# Shaping a nanobody against a YmgB/AriR family protein

Let's begin with a tyrosine on a helix near the target's C-terminal end. Its ring offers a surface to pack against, its hydroxyl can form hydrogen bonds, and phenylalanines follow on the next two turns. The target is a biofilm development regulator of the YmgB/AriR family, from Pantoea piersonii.

Here is its sequence: MSDKSSEMLLCTLKEKALSDEAAVRYLTIGMIVCELIRAEKPVSRKSICCKLLKRLEQTQDKEEERIYYRLFRMLFGRQ

And here is our starting binder, a nanobody: QVQLVESGGGLVQAGGSLRLSCAVSGRPLFLYAMGWFRQAPGKEREFVAGISRNGDSSYVADSAKGRFTISRDNAKNSVYLQMDSLKPEDTALYYCAAVLPFQDVRNLRPSDVRYWGQGTQVTVSS

This is the structural model for those sequences.
């Protein structure tokens, strides 16, 4: 079914997807949306930004910080 | 981790002008809506002015409407309060305040504030 070359390619794609800045942004938004839905809270630009701000204030990882700033710019639109 | 440092206060004669500045550090200013509050001796801290995170909307309390102007420069991580036609009743300790990005900046209450500055004294002599 799988061979050594196929497994290596899948591991490489998974590693790249996990390290891919865009993929991390999508996963972060998805987790926040799921949190809001499970809590039966509104899903809106405001509620997502509030959750994201809390994550930003709690992180000590500069790479996460940079990703969160990009998420804010996306959620704020042109501003 | 957000720090707010006010400056530009001082002693001024009635009818004069002052420009307060608030330098923001630790996080980019564009993340926050901002406001100014003031507290006179023996009184509660009261709202003076607010400005949205991108500066598209602002509001000044009725007691200062037409005399004070709030502005921001996100590139300089700074917020300003231009105070004109000052009156002795404007004498107070003035505080810069940061609030959530989508907070309505009209009639902010102290409980809405996430981060406070240390304050800068404004004294208006008659």
């Amino acid at each position: 079914m799988s061979d050594k070359s196929s497994e290596m390619l899948l591991c490489t794609l998974k590693e790249k997807a996990l390290s891919d800045e865009a993929a991390v942004r999508y996963l972060t938004i998805g987790m926040i949306v799921c949190e809001l839905i499970r809590a039966e809270k509104p899903v809106s630009r405001k509620s997502i930004c509030c959750k994201l701000l809390k994550r930003l204030e709690q992180t000590q990882d500069k790479e996460e910080e940079r990703i969160y700033y990009r998420l804010f710019r996306m959620l704020f639109g042109r501003q | 981790q957000v720090q707010l440092v006010e400056s530009g206060g001082g002693l001024v004669q009635a009818g004069g002008s002052l420009r307060l500045s608030c330098a923001v550090s630790g996080r980019p200013l564009f993340l926050y809506a901002m406001g100014w509050f003031r507290q006179a001796p023996g009184k509660e801290r009261e709202f003076v002015a607010g400005i949205s995170r991108n500066g598209d909307s602002s509001y000044v309390a009725d007691s200062a409407k037409g005399r004070f102007t709030i502005s921001r420069d996100n590139a300089k991580n700074s917020v300003y309060l231009q105070m004109d036609s000052l009156k002795p009743e404007d004498t107070a300790l003035y505080y810069c305040a940061a609030v959530l990005p989508f907070q309505d900046v009209r009639n902010l209450r102290p409980s809405d504030v996430r981060y406070w500055g240390q304050g800068t004294q404004v004294t208006v002599s008659s």

Every structure and outcome here comes from computational prediction and scoring of the interface, with nothing measured. Numbering is sequential along each chain, following no antibody scheme. All swaps are in the nanobody's binding loops, CDR1 to CDR3, and each step is compared with the running best.

## L to T at position 100, P to V at position 101

We begin in CDR3. The starting design has no reliable placement on the target, so we cannot say what these residues touch. Computed binding goes down, and both swaps are dropped. The variant's placement is also uncertain, leaving no contacts to explain the result.

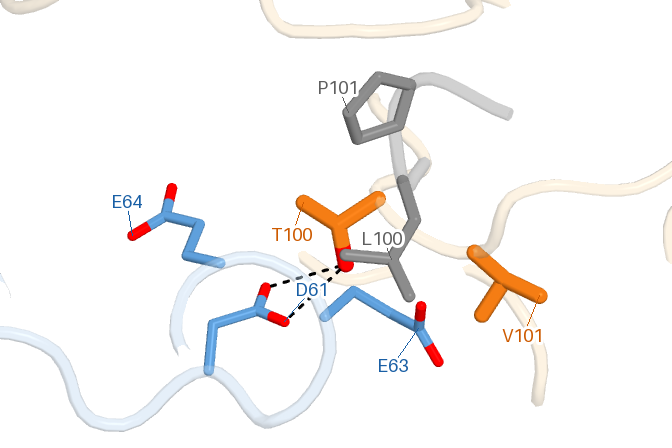
L to T at position 100 and P to V at position 101, with the old binder laid onto the new pose, old side chains gray, new ones orange, and target D61, E63 and E64 blue. In every panel, a dashed line is a polar contact in that particular model; some don't hold up in repeat predictions, and the text doesn't count them.

## L to H at position 100, F to H at position 102

Two hydrophobic CDR3 residues with unknown partners become histidines. The variant scores below the start and is set aside. It finds no dependable pose, so blaming the added polarity would be a guess.

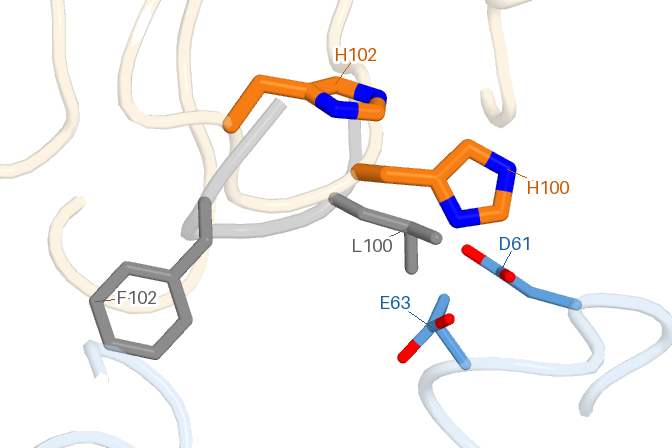
L to H at position 100 and F to H at position 102 near target D61 and E63, with the old binder laid onto the new pose.

## N to T at position 54, F to Q at position 102

This step changes CDR2 and CDR3 together, again without known contacts. The predicted effect is negative, and we keep the start. The modelled complex is too uncertain to say why.

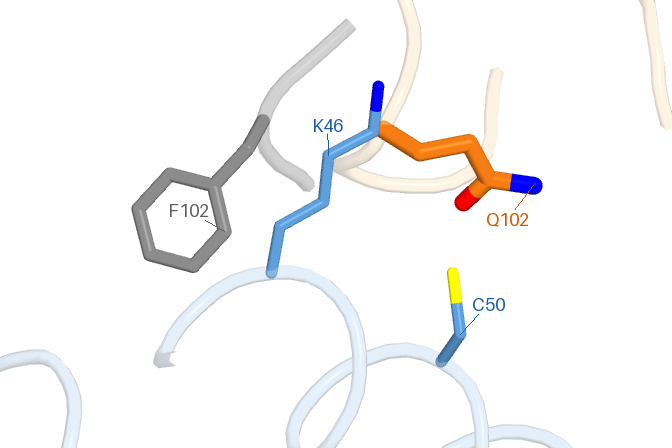
F to Q at position 102 near target K46 and C50, with the old binder overlaid on the new pose.

## P to A at position 28, Y to P at position 115

Here CDR1 loses a proline and CDR3 gains one, with neither original residue reliably placed. The pair is expected to hurt, so neither swap stays. We still have no trustworthy interface to interpret.

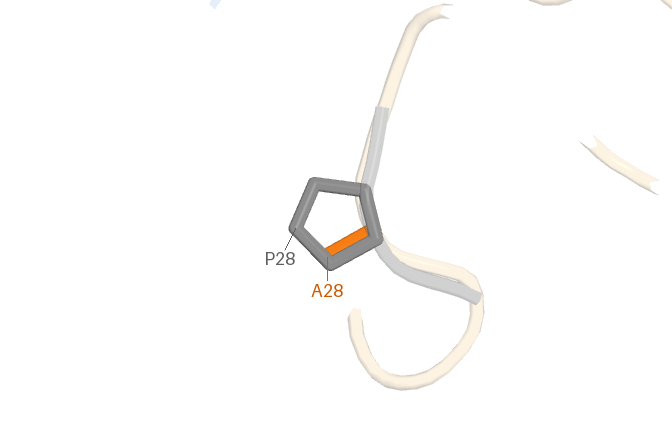
P to A at position 28, with the old binder laid onto the new pose and no target residue near enough to draw.

## F to W at position 30

Now a CDR1 phenylalanine, its partners unknown, becomes a larger aromatic. Computed binding goes up, and W30 enters the running best.

A credible pose emerges, with W30 against target Y69, F72, R73 and F76. These residues share one face of a helix. The broader indole probably covers their rings and the arginine's hydrocarbon stem better than phenylalanine can.

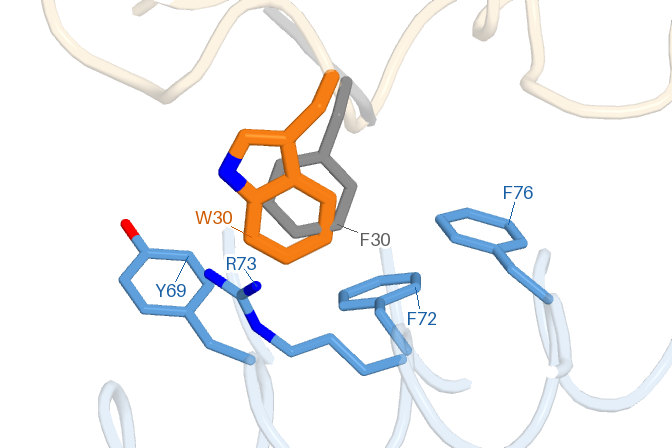
F to W at position 30, with target Y69, F72, R73 and F76.

## L to Y at position 100

In the running best, L100 of CDR3 only grazes target C50 and L53. With tyrosine there, computed binding is about unchanged, so leucine stays. The ring does sit more fully against both residues, which reminds us that extra contact need not improve a prediction.

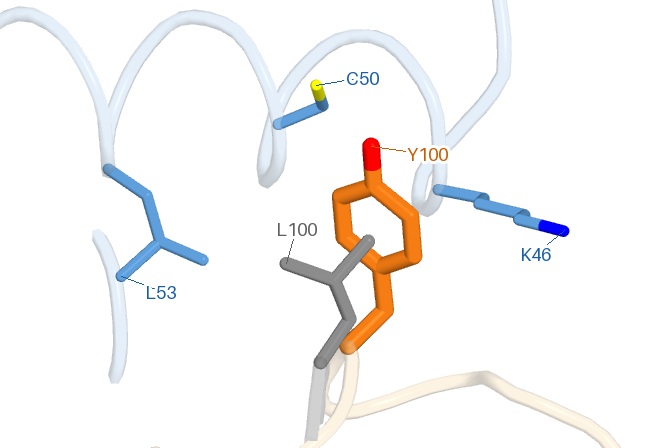
L to Y at position 100, with target K46, C50 and L53.

## P to I at position 28, L to F at position 31

Back in CDR1, P28 rests on target Y69 and L31 on target F72. The variant scores far below the running best and is discarded. Its pose becomes uncertain. Losing proline's rigidity or adding bulk might disturb the loop around W30, but we cannot separate the two.

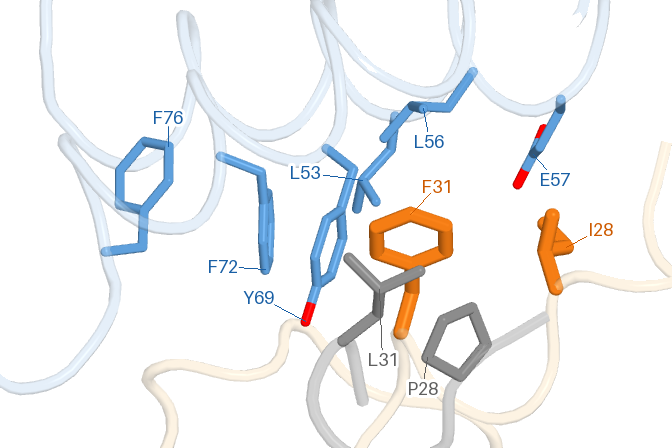
P to I at position 28 and L to F at position 31, with target residues including Y69, F72 and F76.

## P to R at position 28, Y to N at position 32

These CDR1 residues lie against target Y69 and L53, respectively. The predicted effect is strongly negative, and both originals stay. The variant cannot be placed with confidence, perhaps because polar side chains are poor substitutes for rings on this hydrophobic surface.

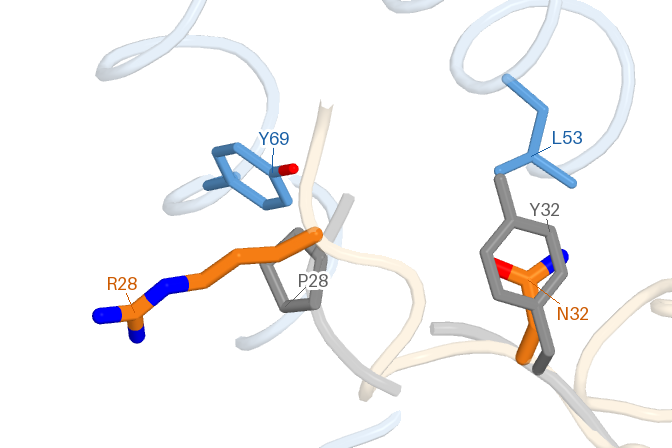
P to R at position 28 and Y to N at position 32, with target L53 and Y69.

## W to F at position 30, R to S at position 53

The binder's W30 covers target Y69, F72, R73 and F76, while its R53, in CDR2, also leans on F76. Computed binding goes down sharply, so we keep neither swap. No reliable pose remains. Both replacements are smaller, and together they may leave the aromatic patch poorly covered.

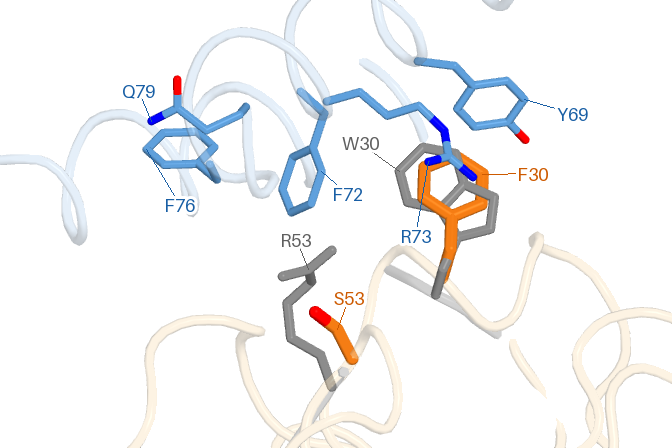
W to F at position 30 and R to S at position 53, with target Y69, F72, R73, F76 and Q79.

## W to R at position 30, R to Y at position 53

Take the same two residues, which meet at target F76, and exchange their charged and aromatic characters. This is expected to hurt badly, and the running best stands. The placement is again doubtful. A ring at binder position 53 apparently cannot make up for losing the indole at position 30.

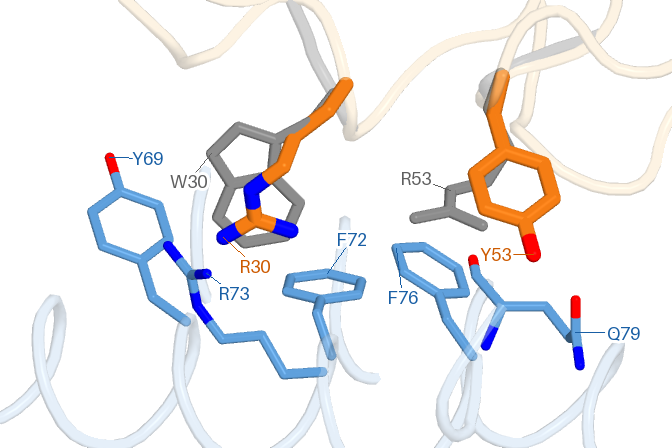
W to R at position 30 and R to Y at position 53, laid onto the earlier design's pose beside target Y69, F72, R73, F76 and Q79.

## N to E at position 54

N54 in CDR2 just brushes Q79, the target's last residue. The glutamate variant scores below the running best and is dropped. Its pose is unreliable, and so faint an original contact does little to explain the loss.

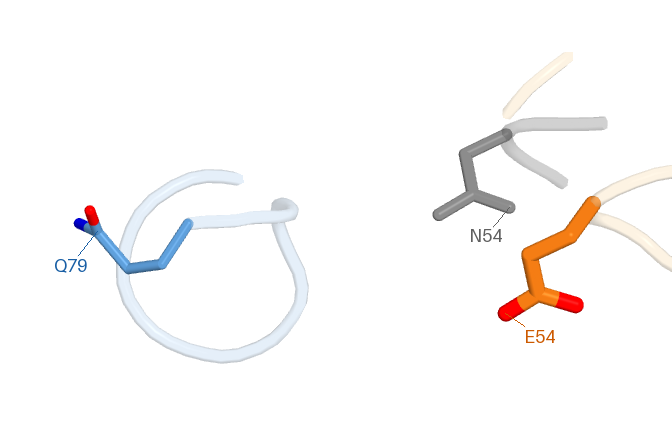
N to E at position 54, with target Q79.

## F to Q at position 102, R to L at position 114

In CDR3, F102 nestles against target R45, K46, C49 and F76, while R114 forms a salt bridge with target E57. The predicted effect is large and negative, so both are retained as they were. The variant has no convincing placement. Removing the ring, the charge pair or both could be responsible.

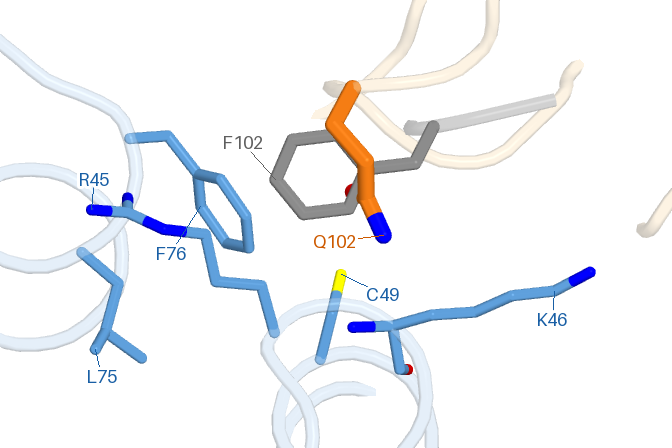
F to Q at position 102, with target R45, K46, C49, L75 and F76.

## W to F at position 30, Y to N at position 115

W30 sits on the target's aromatic patch, and Y115 in CDR3 hydrogen-bonds to target E57. Computed binding goes down, and neither swap is kept. The pose is uncertain again. Undoing the earlier tryptophan gain could account for this, so we learn little about Y115 itself.

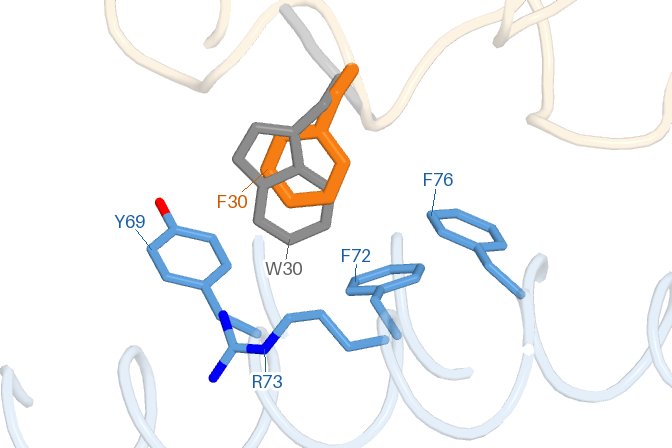
W to F at position 30, with target Y69, F72, R73 and F76.

## R to Q at position 53, L to I at position 100

The binder's R53 lies against target F76, and its L100 makes only glancing contact with target C50 and L53. This variant scores far above the running best, and both swaps carry forward alongside W30.

Q53 keeps the F76 contact, while I100 settles against target K46, C50 and L53. Elsewhere, binder L31 reaches target Y69, and binder Q103 gains a hydrogen bond to target K46.

Isoleucine branches closer to the backbone and may seat CDR3 better, while glutamine removes a positive charge facing a site rich in basic residues. Either could matter. Remember that tyrosine at position 100 also adds packing, with no predicted gain.

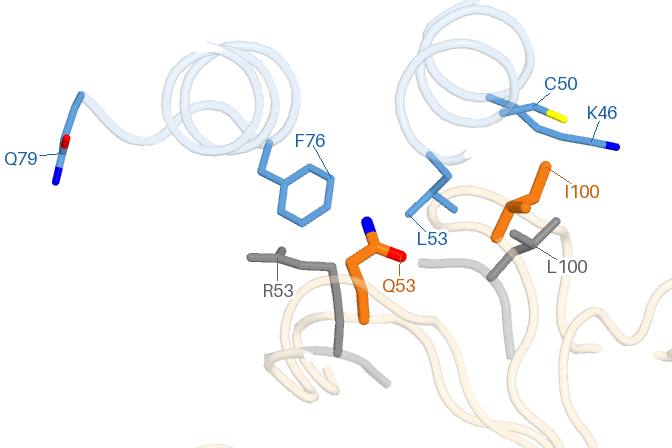
R to Q at position 53 and L to I at position 100, with target K46, C50, L53, F76 and Q79.

## R to D at position 27, L to I at position 31

R27 in CDR1 forms a salt bridge with target E65, rests on target L56, and hydrogen-bonds to that leucine's backbone and to target Y69. Binder L31 touches target Y69 and F72. Computed binding goes down steeply, and both swaps are dropped.

D27 retains only the bond to Y69, and binder Q53 loses target F76, whereas I31 keeps leucine's partners. That points toward the charge reversal, which puts a short acid where arginine paired with glutamate, though this step does not isolate it.

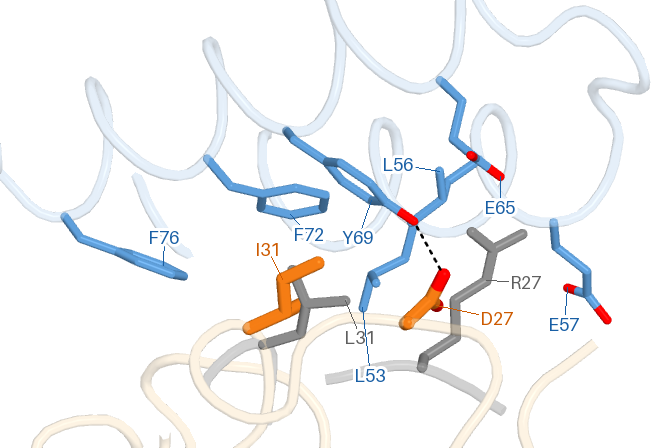
R to D at position 27 and L to I at position 31, with target residues including L56, E65, Y69 and F72.

## R to Y at position 27

Now R27 changes alone, starting from those same links to target L56, E65 and Y69. The swap is expected to hurt greatly, so arginine stays.

Tyrosine preserves the packing and backbone bond at L56 and also touches target E57, which gains a hydrogen bond from binder Y32. But the E65 salt bridge and the Y69 bond are gone. Both replacements at position 27 lose that bridge, suggesting that a long, positively charged side chain matters here.

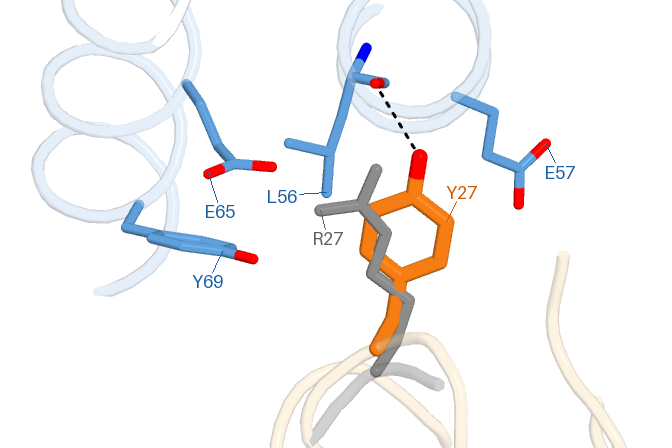
R to Y at position 27, with target L56, E57, E65 and Y69.

## What this target wants from a binder

The overall best carries F to W at position 30, R to Q at position 53 and L to I at position 100. It scores far above the start, and its predicted interface is moderately confident.

Here is its sequence: QVQLVESGGGLVQAGGSLRLSCAVSGRPLWLYAMGWFRQAPGKEREFVAGISQNGDSSYVADSAKGRFTISRDNAKNSVYLQMDSLKPEDTALYYCAAVIPFQDVRNLRPSDVRYWGQGTQVTVSS

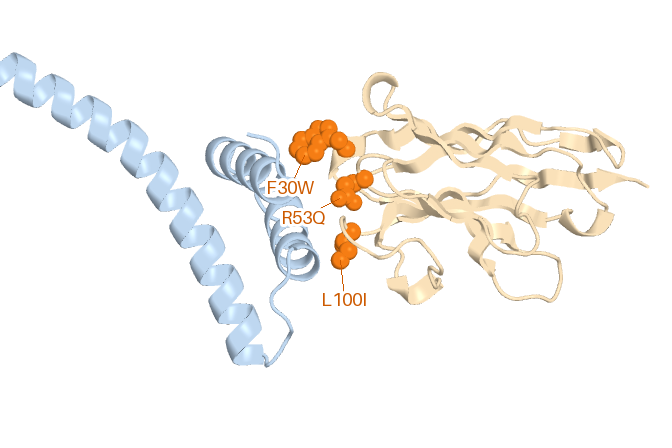
The whole final complex, with the target pale blue, the binder pale orange, and side chains that differ from the start as orange spheres.

The predictions favor a broad aromatic at binder position 30, covering target Y69, F72, R73 and F76, and arginine at position 27, reaching target E65. Single swaps support both choices. Around them, binder P28, L31 and Y32 supply hydrophobic packing.

They also favor neutral Q53 together with branched I100, although we know these binder swaps only as a pair. In the modelled CDR3, P101 and F102 lay their rings against target C49 and F76, Q103 hydrogen-bonds to target K46, and R114 and Y115 engage target E57.

Finally, the predictions argue against giving up the positive charge at binder position 27, shrinking the ring at 30, or placing glutamate at 54. More tentatively, since those swaps come in pairs, they disfavor replacing P28 or trading the rings at 32 and 102 for polar side chains.